Fitting a minibinder to a basic site on a zinc-binding protein

This site asks a binder to deal with charged and nonpolar surface at once. Arginines and a lysine flank a patch of methionine, tyrosine and cysteine, and any polar group that loses its water on binding needs a new partner. The target is a zinc-binding domain-containing protein from Spiribacter halobius, and the binder is a helical protein of 75 residues. All structures and binding outcomes here come from computed models of the complex, with nothing measured.

The target sequence is: MQPYCPLPSRQLLARRLANGKYIFGPDGLEKRCCGCEEYWPADTEFWFAVPSAADGLQSMCKACYAERYSARREVA

The starting binder is: NKKLMINYFIQKTKKLVKKYPKKAGRLNGIITKLEMGEPLDMIVSDQEDAVDDMENPSEEAKKLLKEMKEFKKSQ

The binder's third helix supplies most of the interface, with help from the loop before it. Each round makes one change to the working design, the best sequence so far.

We begin with D53Y in the third helix, where the aspartate forms salt bridges with target R15 and R16. The calculation strongly disfavors it. Tyrosine rests against R15, but the bridges are gone, and an aromatic ring probably cannot make up for the missing charge.

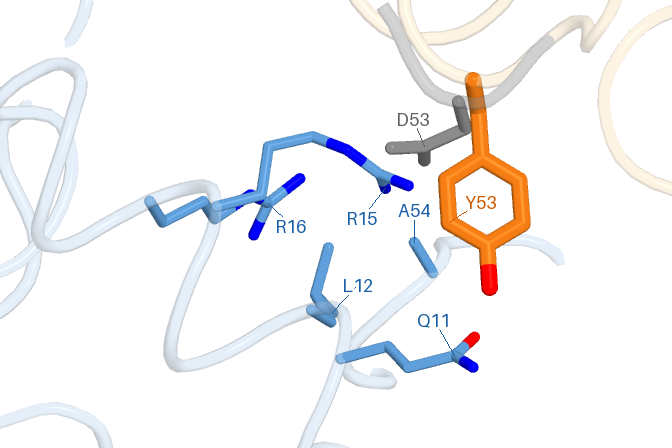
D53Y near target L12, R15 and R16, with the old side chain gray, the new one orange and target residues blue. Only one of the repeated predictions is pictured each time, with dashes for its possible hydrogen bonds; only those that persist from model to model count as bonds in the text.

M42Q alters a methionine early in the same helix that lies against target Q58, M60 and Y65 and has a backbone hydrogen bond to S59. The result is inferior by the score. Glutamine keeps the S59 and M60 contacts but lets go of Q58 and Y65, suggesting that an amide is too polar here.

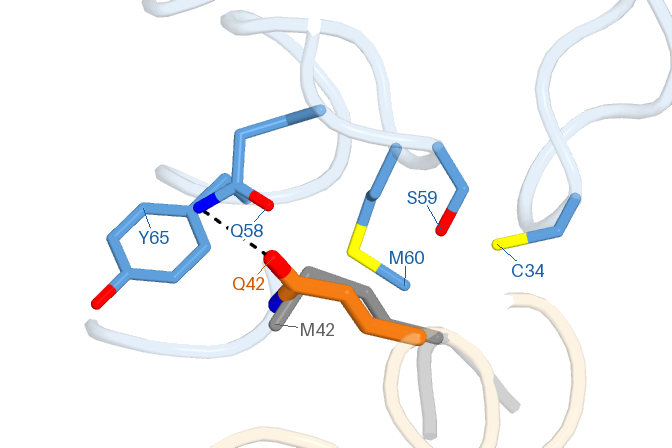
M42Q among target C34, Q58, S59, M60 and Y65.

Next door, D41E lengthens an acid that pairs with target R68. This is computed to be favorable, and E41 joins the working design. The salt bridge survives and the side chain now also meets target M60, so the extra methylene seems to add packing without sacrificing the charge pair.

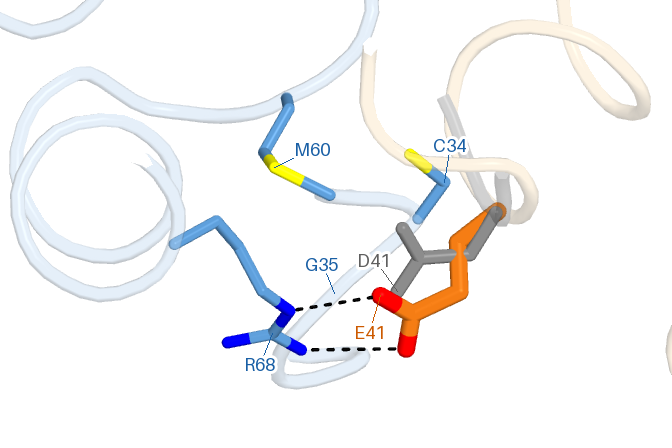
D41E with target C34, G35, M60 and R68.

D52E lengthens another third-helix acid, which in the working design bridges to target R16 and hydrogen-bonds to N19. The calculation disfavors it. Glutamate holds N19 but trades R16 for target K21, perhaps because its reach carries the charge past the better partner.

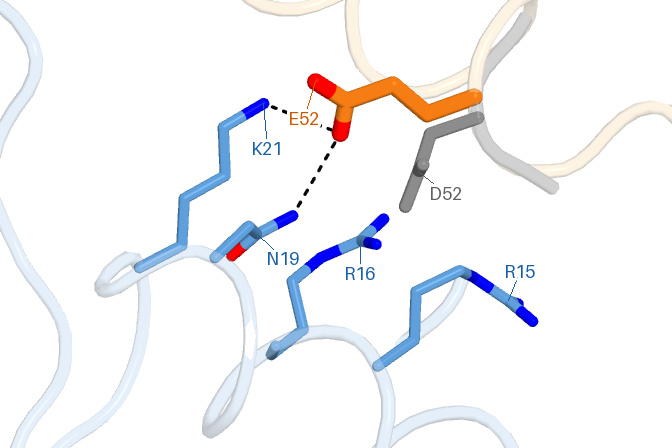
D52E beside target R15, R16, N19 and K21.

Midway along that helix, D46L replaces an aspartate that hydrogen-bonds to target S59. It is far inferior by the score. The model gives no reliable placement, so there are no new contacts to read, though leucine's side chain could not make that bond.

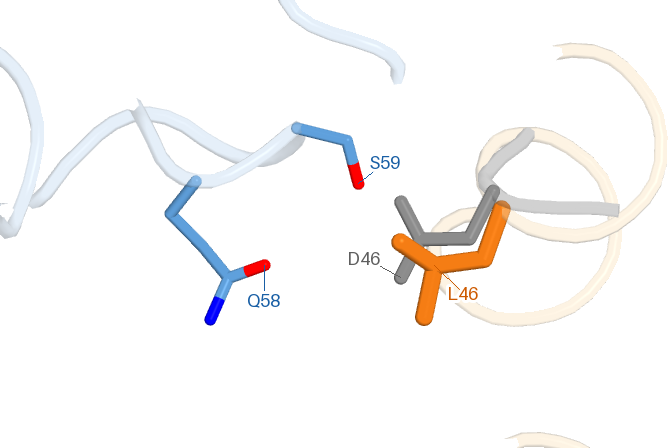
D46L next to target Q58 and S59.

In the second helix, M36R replaces a methionine that only grazes target R72. The score is essentially unchanged, and M36 stays. Arginine finds no lasting partner, as one might expect at the rim of an interface.

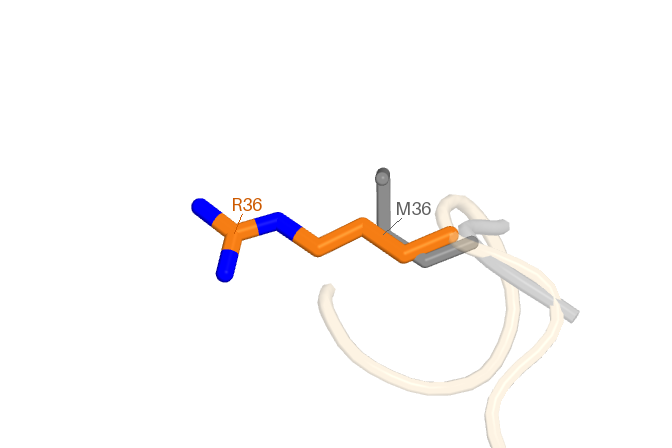
M36R, with no target residue near enough to draw.

M42F puts a ring where the binder's methionine nestles against target Q58, M60 and Y65. It is computed to be highly unfavorable. Phenylalanine keeps those neighbors and adds target C34, but the backbone bond to S59 disappears and binder E38 comes away from target Y65. The rigid ring probably fits only by disturbing its surroundings.

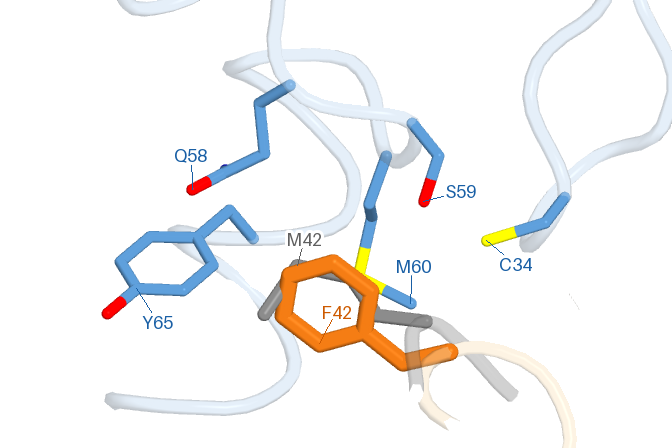
M42F surrounded by target C34, Q58, S59, M60 and Y65.

E38K reverses the charge of a loop residue that leans on target Y65 and hydrogen-bonds to it. The calculation disfavors this heavily. Lysine preserves those interactions and reaches target Y69, yet farther off binder D52 loses target N19 and binder D53 loses target R16. Added positive charge may unsettle the fit against so basic a surface.

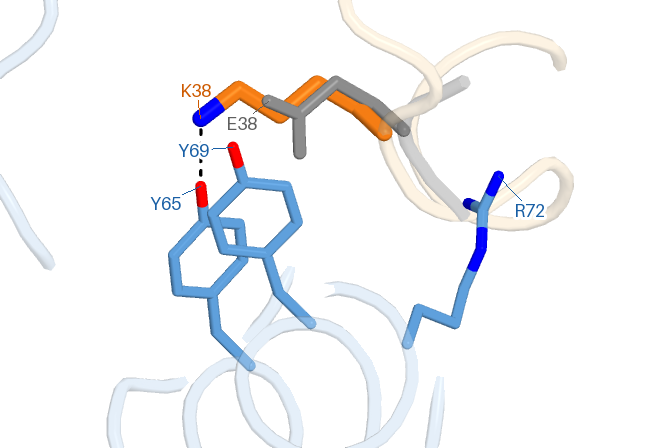
E38K with target Y65, Y69 and R72.

R26K changes a second-helix arginine that touches target A54 and sits near the like charge of target R16. The variant is inferior by the score. Lysine keeps the A54 contact and is no longer close to R16, though it remains positive. The contacts do not explain the decline.

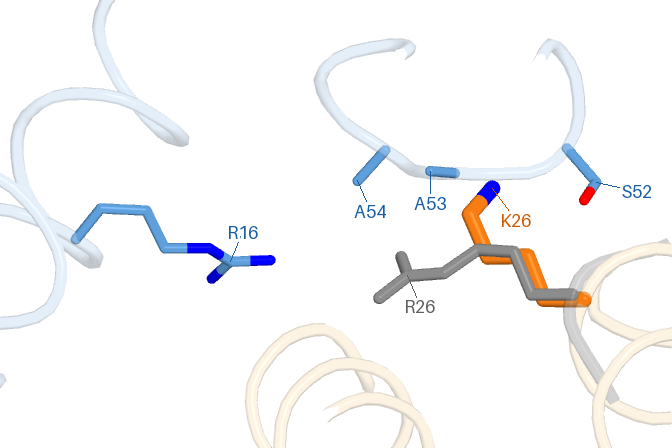
R26K near target R16, S52, A53 and A54.

M42L offers a branched aliphatic chain in place of the methionine's contacts with target Q58, M60 and Y65. It is computed to be about neutral, so M42 is retained. Leucine covers the same residues and packs against target S59 in place of the backbone bond, while binder S45 gains a hydrogen bond to that serine. A moderately sized nonpolar group appears to be enough.

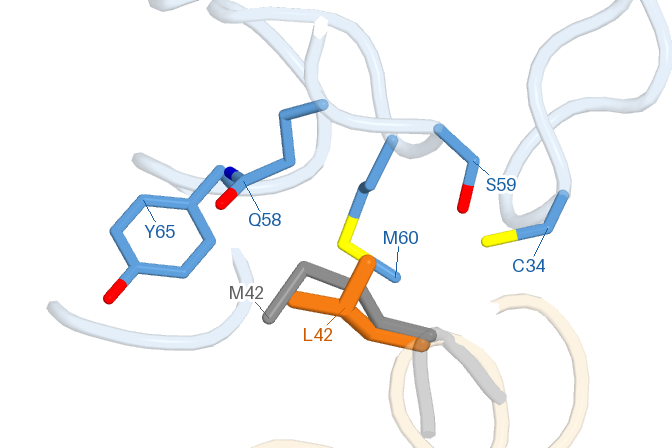
M42L amid target C34, Q58, S59, M60 and Y65.

D53S puts a small hydroxyl side chain where aspartate bridges target R15 and R16. This is strongly disfavored by the calculation. Serine merely brushes R15, and binder D49 loses its bridge to target K21. Since small and large neutral residues both fare badly, charge is the likely requirement.

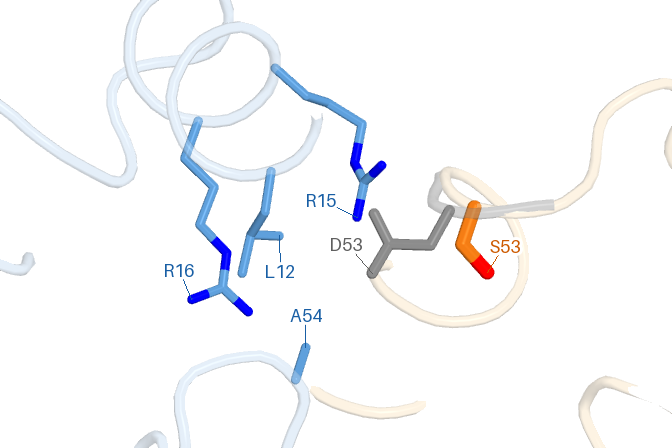
D53S facing target L12, R15, R16 and A54.

One helical turn back, D49S replaces an aspartate that lies against target R16 and pairs with both R16 and K21. By the score it is much inferior. Serine manages only a hydrogen bond to K21, apparently a poor substitute for a carboxylate between positive groups.

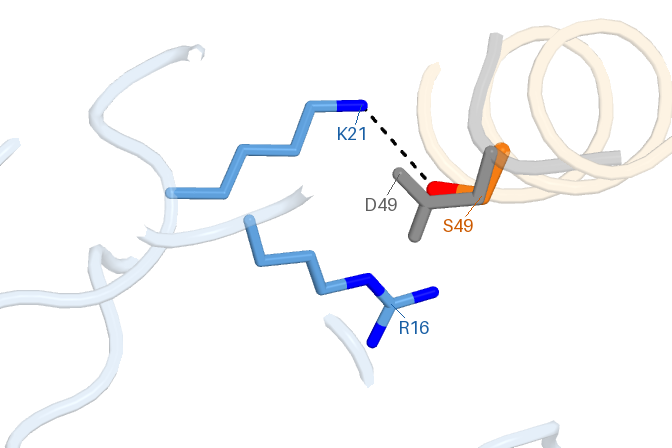
D49S with target R16 and K21.

D52Q substitutes an amide for the acid that engages target R16 and N19. It is computed to be very unfavorable. Glutamine only skims target R15, N19 and K21, and binder D53 loses its own bridge to R16. These neighboring acids seem to work as a network.

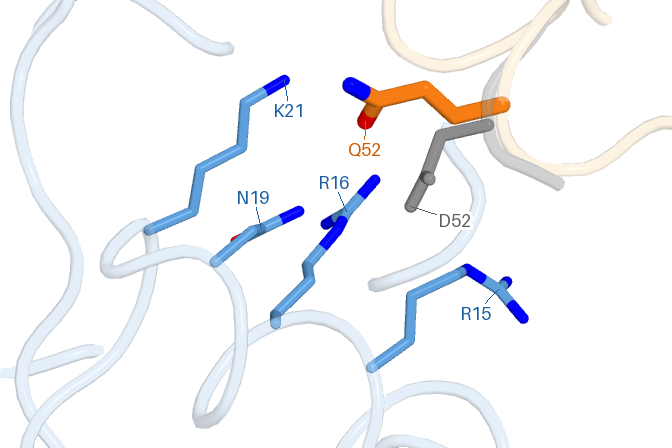
D52Q alongside target R15, R16, N19 and K21.

D49E keeps the charge but extends the side chain that bridges target R16 and K21. The change is disfavored by the calculation. Glutamate still touches R16, but now pairs with target K31 and approaches the negative target D55. As at binder position 52, the longer acid probably misplaces its charge.

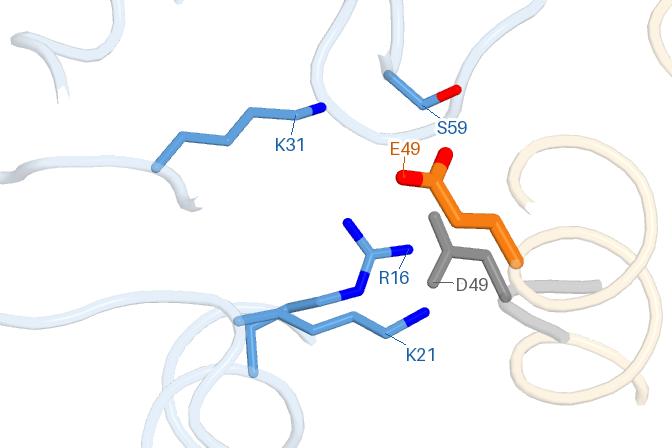
D49E among target R16, K21, K31 and S59.

K33R exchanges basic residues at a second-helix position with no persistent target contact. The variant is far inferior by the score. Arginine finds no stable partner either, and the only other difference is that binder R26 is no longer near target R16. The contacts leave this large drop unexplained.

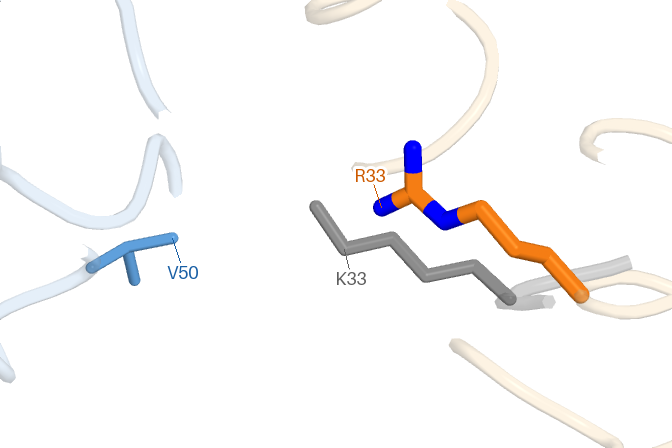
K33R near target V50.

D46S places a shorter polar residue where aspartate hydrogen-bonds to target S59. The calculation disfavors it sharply. As with leucine, no trustworthy pose emerges, which suggests that polarity alone is insufficient and that aspartate's charge or reach matters.

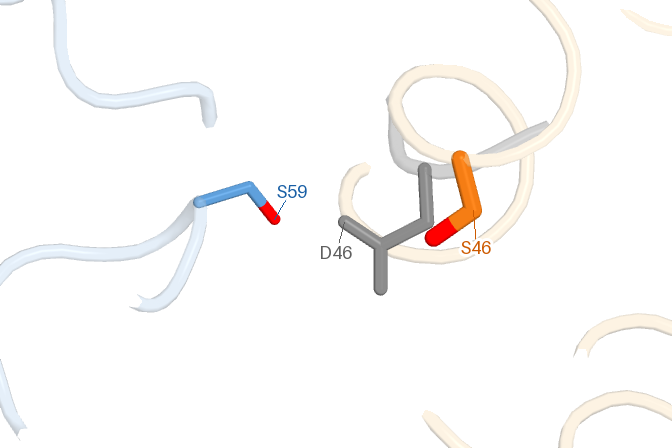
D46S beside target S59.

R26Q neutralizes the binder arginine that rests on target A54 near target R16. This is favored by the calculation, and Q26 is carried forward with E41. Glutamine maintains the A54 contact without a charge. Relief of repulsion is the likely benefit, something the still-positive lysine could not fully provide.

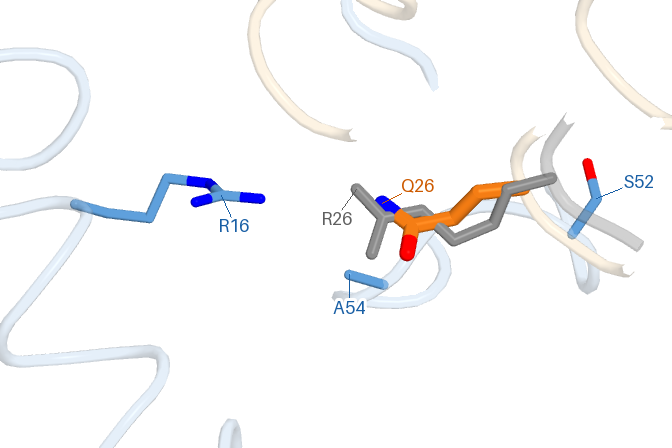
R26Q with target R16, S52 and A54.

E38Y brings a ring to the loop position where glutamate packs against and hydrogen-bonds to target Y65. It is computed to be unfavorable. Tyrosine makes only glancing contact with target Q58 and Y65. Binder P39 and E41 both come off target M60, and P39 also leaves R68, so the bulk may be displacing the loop.

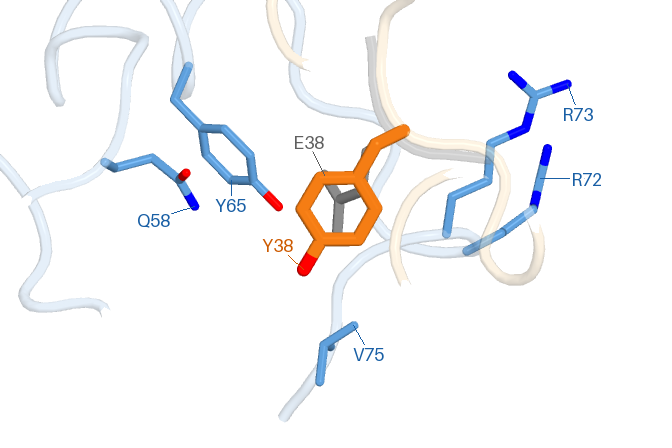
E38Y near target Q58, Y65, R72 and R73.

E38K now returns with Q26 in place, again replacing the glutamate that holds target Y65. It is inferior by the score, though by a smaller margin than before. Lysine again keeps the Y65 interactions and adds target Y69, while binder E41 slips off target M60. The consistent direction suggests that positive charge is unwelcome here, perhaps because target R72 is nearby.

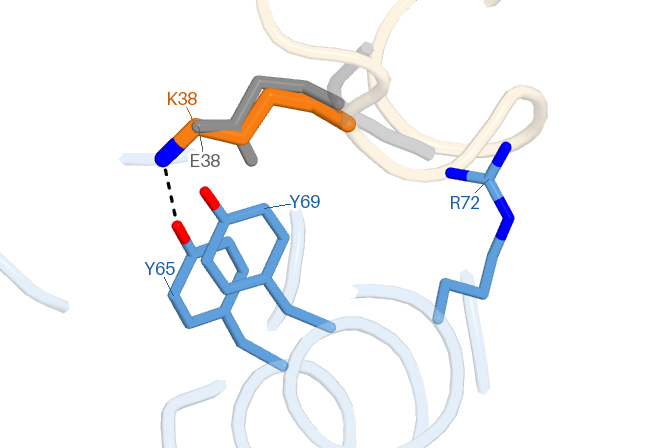
E38K beside target Y65, Y69 and R72.

The best design combines D41E and R26Q. It is far superior to the start by the score, and its interface is predicted with confidence.

Its sequence is: NKKLMINYFIQKTKKLVKKYPKKAGQLNGIITKLEMGEPLEMIVSDQEDAVDDMENPSEEAKKLLKEMKEFKKSQ

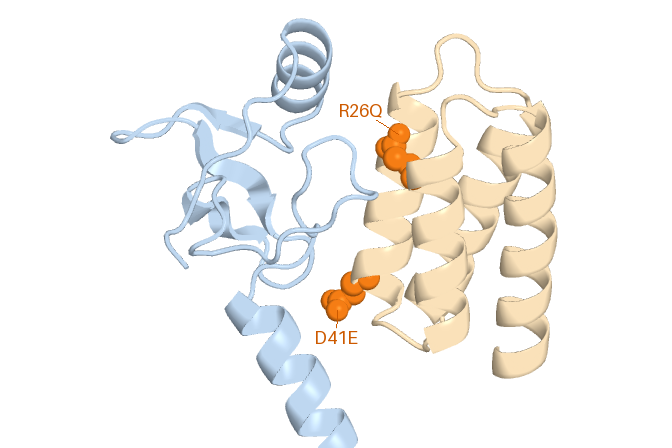
The whole final complex, with the target pale blue, the binder pale orange and the D41E and R26Q side chains as orange spheres.

For this target, the predictions favor a helix bearing carefully placed acids. Binder D49, D52 and D53 face the target cluster of R15, R16, N19 and K21, supported by binder E48, while binder D46 engages target S59. Aspartate is preferred over everything tried at 46, 49, 52 and 53. At binder position 41, glutamate is preferred, reaching both target R68 and M60.

The patch around target M60 and Y65 is best served in these models by methionine or leucine at binder position 42, with binder E38 and P39 holding the loop alongside. At binder position 26, near target R16, neutral glutamine does best. The predictions argue against neutralizing the aspartates at 46, 49, 52 and 53, lengthening those at 49 and 52, placing an amide at 42 or a ring at 38 or 42, and carrying positive charge at 26 or 38. They also favor lysine over arginine at binder position 33, for reasons the contacts do not reveal.